# Designing a minibinder against a hemerythrin domain-containing protein

The target is a hemerythrin domain-containing protein from Alteromonadaceae, or possibly one domain of it. Its binding site is mostly helical and mixes charged with nonpolar side chains.

Target sequence: MKIFEAIRQDHEKQRLLLKILAETSGDTAARREYYQDLKAQIKGHAVAEERHFYAKLIDKEAAPDLPRHAIAEHHEIDEILEKLDETEMSSPVWLRYLKNLQEKVEHHLAEEEQEFFQVAGRLLNEFEKESLADEYREEMAQELVAN

The starting binder has 63 residues, forming two helices joined by a loop.

Starting sequence: MEAKVRRALAVYQWLERMLERMKEKGDKDEKVKKHLEEEAAKFYRLYKRYKRELEEEQRRRRQ

Predicted structure:
């Protein structure tokens, strides 16, 4: 398994959870459970990317603006999650914030898959891609247990 | 092509685990269950298609 494959698999899980949640109505057991799953996925993914994947690219001292931009987008996503946490799930405002989250997350994931991976793919050798996948997946597993 | 096959299978299996979790918890939200079943079927079909395409690629490369 290589780093971009590992990240793409988790990206798809985020897209699916957002799609499912956007079609829920009111404060249901399904909405509560899948929103917790979504938060764990988003937060664990961001930590695993920043600690291993982005840190490696920063160490290479090439295209340092890409990791910085991606980290800023992680912060913007966290801000939307905070608004969701402060909003009653029965409120129509909750769904409005969730759809805003979906738009922001899907934009962020597409940028990584289309632009960031292309640049990173030229900077990483095959051993590094496999080593980062192992580090990323281990961190992701730890973060999912902790959340 | 190999990564696409693995991704489609991994996502399918993750969706099936979510459906199993719904059953274990007694969650009776039929709308969400139907949506999960539709997505799982979609990714299973993608997996089958990508696997077939991969096998065709491998056959051509052995010639």
């Amino acid at each position: 398994m290589k780093i971009f494959e590992a990240i793409r698999q988790d990206h798809e899980k985020q897209r699916l959870l957002l799609k499912i949640l956007a079609e829920t109505s009111g404060d249901t057991a399904a909405r509560r459970e899948y929103y917790q799953d979504l938060k764990a996925q988003i937060k664990g993914h961001a930590v695993a990317e920043e600690r291993h994947f982005y840190a490696k690219l920063i160490d290479k001292e090439a295209a340092p603006d890409l990791p910085r931009h991606a980290i800023a987008e992680h912060h913007e996503i966290d801000e939307i999650l905070e608004k969701l946490d402060e909003t009653e799930m029965s409120s129509p405002v909750w769904l409005r914030y969730l759809k805003n989250l979906q738009e922001k997350v899907e934009h962020h994931l597409a940028e990584e898959e289309q632009e960031f991976f292309q640049v990173a793919g030229r900077l990483l050798n095959e051993f590094e891609k496999e080593s980062l996948a192992d580090e990323y997946r281990e961190e992701m597993a730890q973060e999912l247990v902790a959340n | 092509m190999e990564a696409k096959v693995r991704r489609a299978l991994a996502v399918y299996q993750w969706l099936e685990r979510m459906l199993e979790r719904m059953k274990e918890k007694g969650d009776k939200d039929e709308k969400v269950k139907k949506h999960l079943e539709e997505e799982a079927a979609k990714f299973y079909r993608l997996y089958k298609r990508y696997k077939r395409e991969l096998e065709e690629e491998q056959r051509r490369r052995r010639q």

All structures and outcomes here are model predictions, not experimental results. Each trial edits the best design so far, called the parent, and is compared with it. Edits always refer to binder residues.

## Trial 1: K31Y

There is reason to expect that K31Y weakens binding. In helix 2, K31 hydrogen-bonds to the backbone of target E23. Tyrosine also bonds to E23 and rests against it, but binder H35 loses contact with target K19 and I20. A positive, flexible side chain may suit this acidic neighbor better. The parent stays.

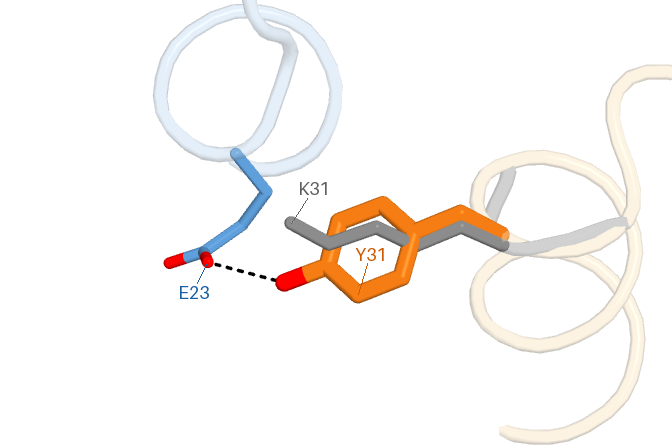
K31Y beside target E23, with the old side chain gray, the new one orange and target residues blue. Dashes in these pictures mark polar contacts in a single prediction; some don't hold up in repeat predictions, and the text doesn't count them.

## Trial 2: W14Y + M18N

The W14Y + M18N variant is predicted to associate far less readily than the parent, and is dropped. In helix 1, W14 lies against target K13, L16 and L17, and M18 against target Y34. The variant cannot be placed reliably on the target. Smaller, more polar side chains probably cover this hydrophobic patch poorly, though neither edit is isolated.

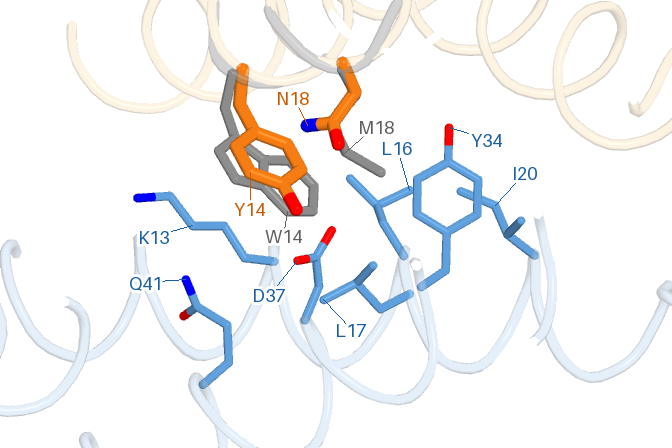
W14Y + M18N overlaid on the parent's pose, with target K13, L16, L17, I20, Y34, D37 and Q41.

## Trial 3: M18L

With M18L, modelled engagement with the target intensifies. Leucine meets target Y34 just as methionine does, so the contacts alone do not explain the gain. Being less flexible yet still hydrophobic, it may lose less freedom on binding. M18L is carried forward.

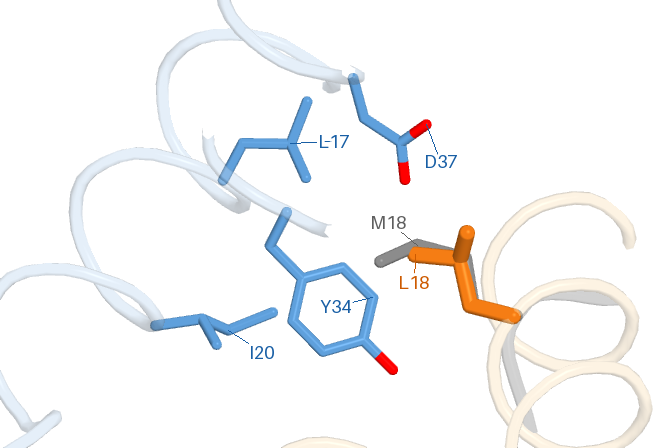
M18L among target L17, I20, Y34 and D37.

## Trial 4: V11I + E20Q

V11I + E20Q boosts predicted affinity. In helix 1, V11 touches target E12, while the larger isoleucine also reaches target K13. Binder L36 gains contact with target Y34. Binder position 20 has no lasting contact before or after, though glutamine removes a negative charge. Fuller packing is a plausible cause, but credit cannot be divided. Both edits join the parent.

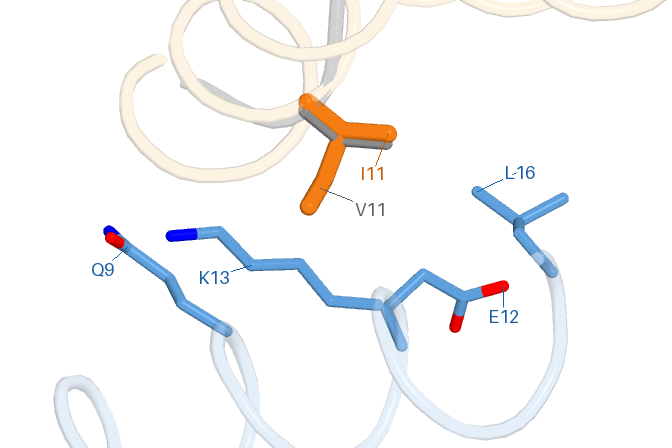
V11I near target Q9, E12, K13 and L16.

## Trial 5: R21I + K25G

R21I + K25G brings a large decline in computed affinity. Late in helix 1, R21 forms salt bridges with target E33 and D37, and K25 with E33. Isoleucine instead leans on target E33 and Y34, while glycine only grazes target A29. The lost charge pairing probably matters, and glycine may also loosen the helix. Neither edit is kept.

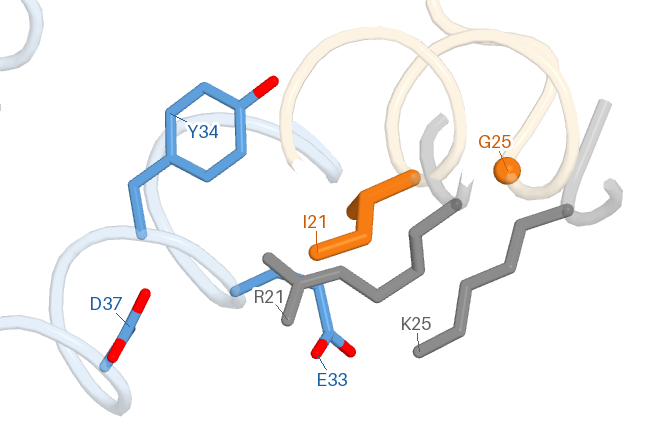
R21I + K25G facing target E33, Y34 and D37.

## Trial 6: D29V

For D29V, the prediction is much poorer binding. D29 sits in the loop against target A30. Valine keeps that contact and adds target T28, while binder V32 loses A30 and other contacts shift. Aspartate may help shape the turn into helix 2, a role a nonpolar side chain would fill badly. The parent is unchanged.

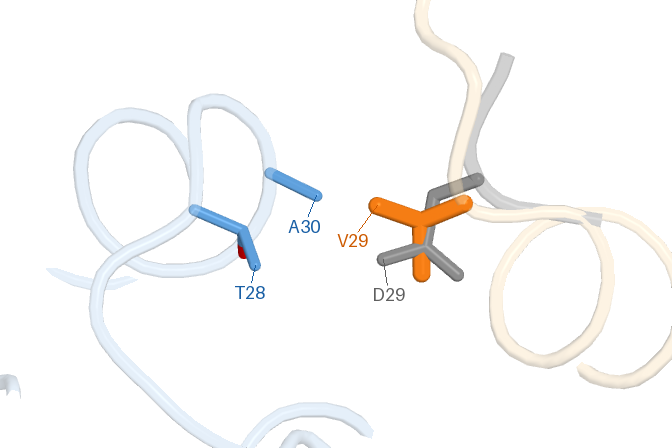
D29V beside target T28 and A30.

## Trial 7: E2K

E2K is expected to make binding neither stronger nor weaker. Near the start of helix 1, neither glutamate nor lysine holds a contact with the target, which probably explains why reversing the charge matters little. The edit is not adopted.

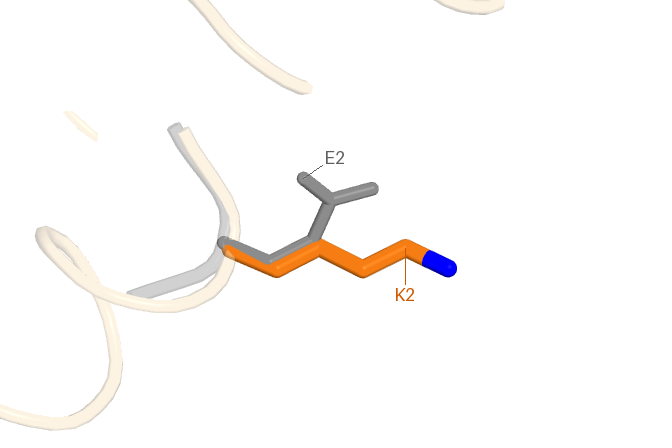
E2K, with no target residue near enough to be drawn.

## Trial 8: D27I

The D27I variant associates more readily than the parent in the model. Loop residue D27 hydrogen-bonds to the backbone of target A30 but puts a negative charge near target E33. Isoleucine trades that bond for packing against target A29, A30 and E33, and binder L18 gains a backbone hydrogen bond with target Y34. Relieving repulsion while covering two alanines likely explains the gain. D27I enters the parent.

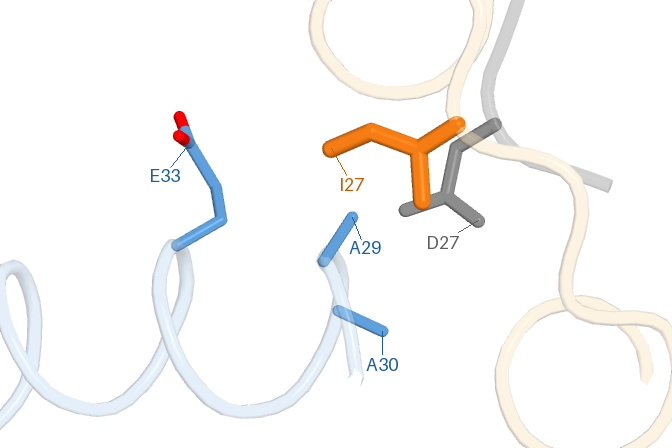
D27I against target A29, A30 and E33.

## Trial 9: R7Y

With R7Y, predicted engagement remains steady. In helix 1, R7 lies against target R8 and Q9, close to the like charge of R8. Tyrosine keeps both contacts, removes that repulsion and hydrogen-bonds to target E12. These apparent advantages bring no clear gain, so R7 stays.

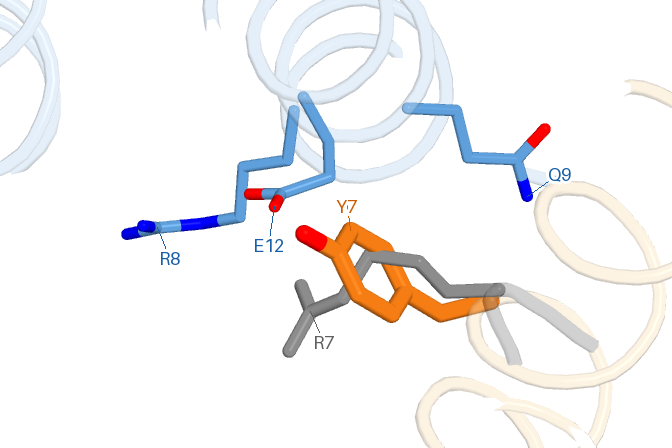
R7Y with target R8, Q9 and E12.

## Trial 10: R6Y + I27G

R6Y + I27G severely compromises predicted affinity. R6, in helix 1, loses its salt bridge to target E5, although binder R7 takes over that pairing. Glycine gives up the loop's hold on target A29, A30 and E33, and neither new residue keeps a stable contact. Given trial 8, losing isoleucine is a plausible cause, though it is not isolated. The pair is discarded.

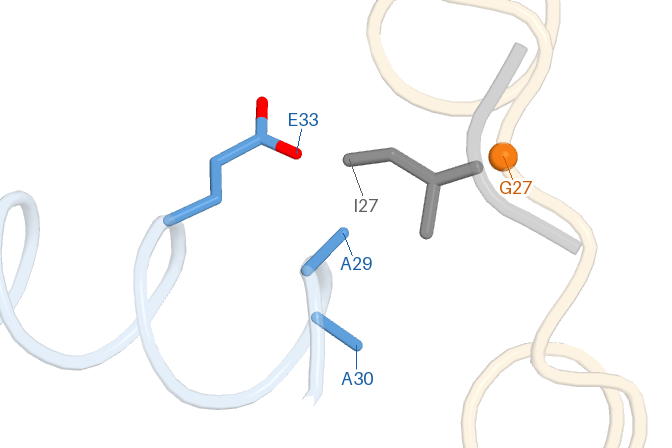
I27G near target A29, A30 and E33.

## Trial 11: D29M

D29M shows a decline from the parent in computed affinity. Like valine, methionine retains target A30 and adds T28. Two nonpolar replacements now fare worse despite the extra contact, supporting the inference that aspartate serves the loop's structure. D29 is retained.

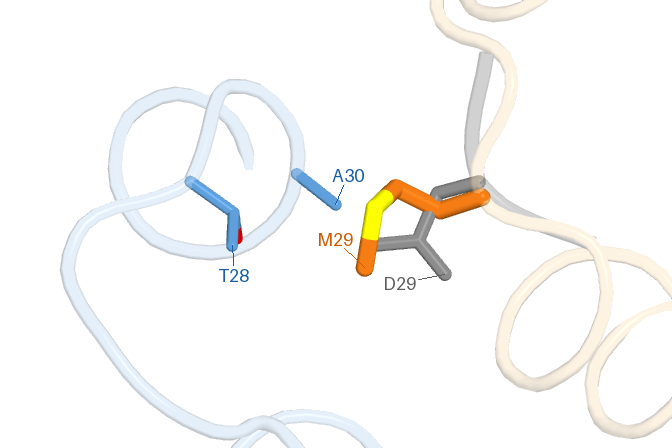
D29M beside target T28 and A30.

## Trial 12: E39Y + F43L

The forecast for E39Y + F43L is essentially unaffected binding. In helix 2, E39 touches target L16 and forms a salt bridge with target K19. Tyrosine replaces that bridge with packing across L16, K19 and I20. Leucine loses F43's contacts with target E12 and L16. Gains and losses may cancel, or both may be small. The parent stands.

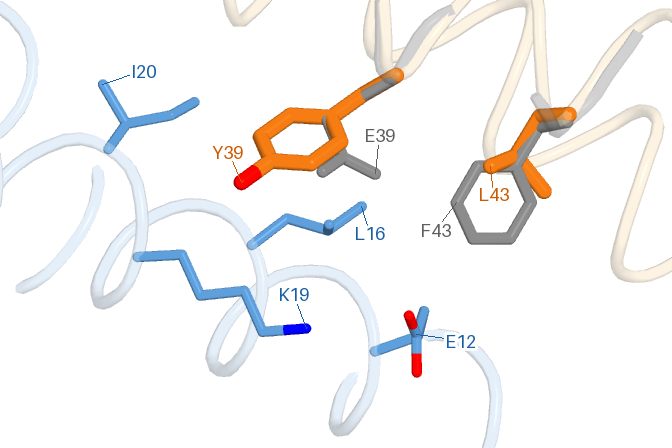
E39Y + F43L with target E12, L16, K19 and I20.

## Trial 13: L18Q + F43W

L18Q + F43W is expected to weaken binding. Glutamine preserves leucine's packing and backbone hydrogen bond with target Y34, while tryptophan keeps target E12 but loses L16. Binder I11, H35 and L36 lose contact with target K13, E23 and Y34, respectively. A polar amide may suit the hydrophobic patch poorly, but either edit could be responsible. Neither is kept.

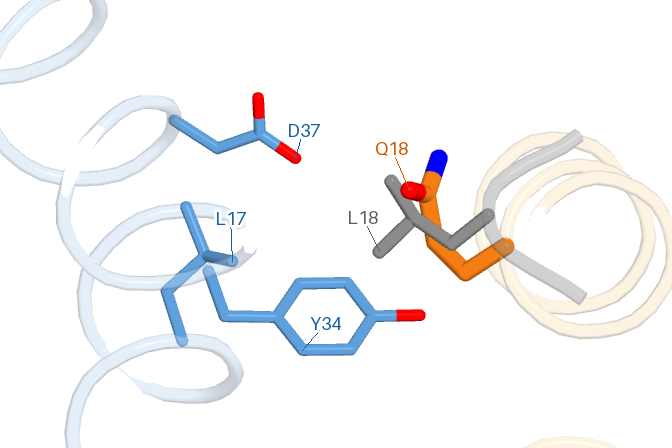
L18Q among target L17, Y34 and D37.

## Trial 14: H35V + F43W

The H35V + F43W variant is modelled to associate about as readily as the parent. In helix 2, valine touches target I20 and E23 as histidine does, though binder K31 loses its hydrogen bond to the E23 backbone. Tryptophan again meets only target E12. Its tolerance here points toward L18Q as the liability in trial 13, unless H35V compensates. The parent remains.

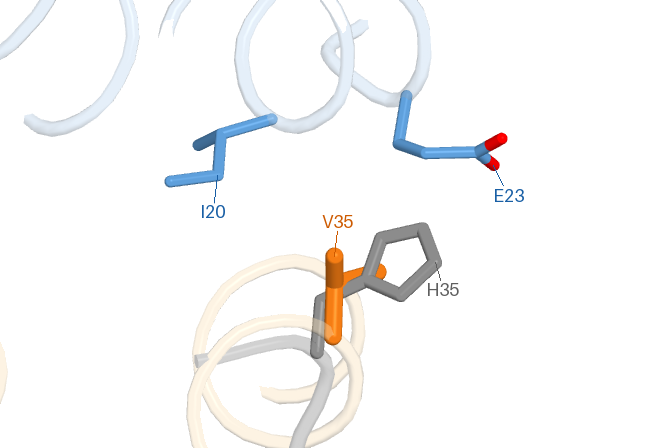
H35V beside target I20 and E23.

## Trial 15: K25R

With K25R, computed engagement holds level. Arginine reproduces lysine's packing and salt bridge with target E33, suggesting that either positive side chain serves here. K25 stays.

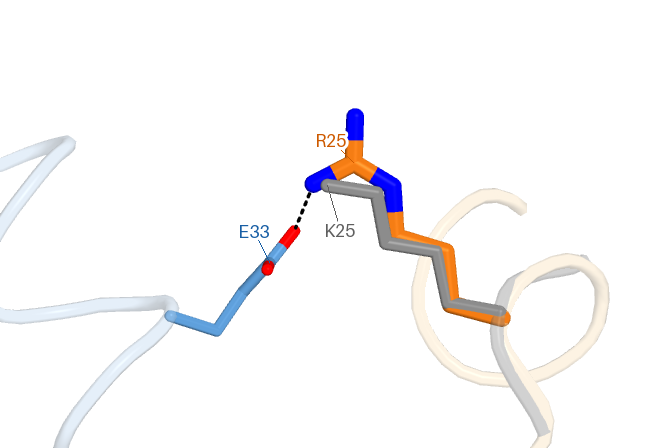
K25R facing target E33.

## Trial 16: R6S

R6S spares predicted affinity. Serine gives up the salt bridge to target E5 and merely brushes target Q9, while binder R7 pairs with E5 instead. R6 therefore appears dispensable, which strengthens the suspicion of I27G in trial 10, although tyrosine could behave differently from serine. The edit is not carried forward.

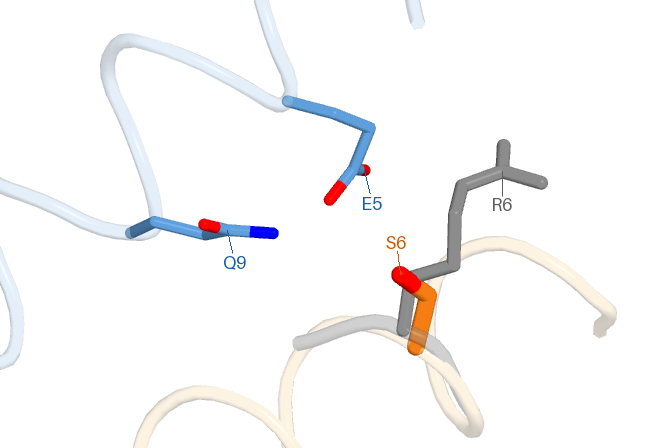
R6S near target E5 and Q9.

## The resulting design

The best design is the parent established in trial 8, carrying V11I + M18L + E20Q + D27I. It is predicted to bind far better than the start, with a confidently modelled interface.

Final sequence: MEAKVRRALAIYQWLERLLQRMKEKGIKDEKVKKHLEEEAAKFYRLYKRYKRELEEEQRRRRQ

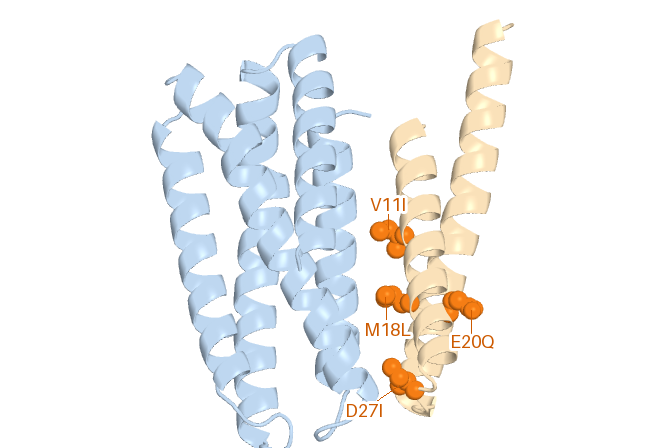
The final complex, with the target pale blue, the binder pale orange and side chains that differ from the start as orange spheres.

## What the target asks of a binder

The predictions favor hydrophobic coverage of target L16, L17, I20 and Y34, supplied by binder W14, L15, L18, V32 and L36, with I11 reaching target E12 and K13. Leucine is the best residue tried at position 18. Making positions 14 and 18 smaller and more polar together is strongly disfavored.

Around target E33 and D37, the predictions favor positive charge from binder R21 and from lysine or arginine at 25. Binder position 27 does better with isoleucine, covering target A29 and A30, than with aspartate. Variants with glycine at 25 or 27 fare badly, though each carries a second edit.

Binder D29 is best spared nonpolar replacement, and K31 is preferred to tyrosine beside target E23. Binder positions 2, 6, 7, 35, 39 and 43 accept some substitutions, the last three only tested in pairs. Added contacts alone do not ensure better predicted binding.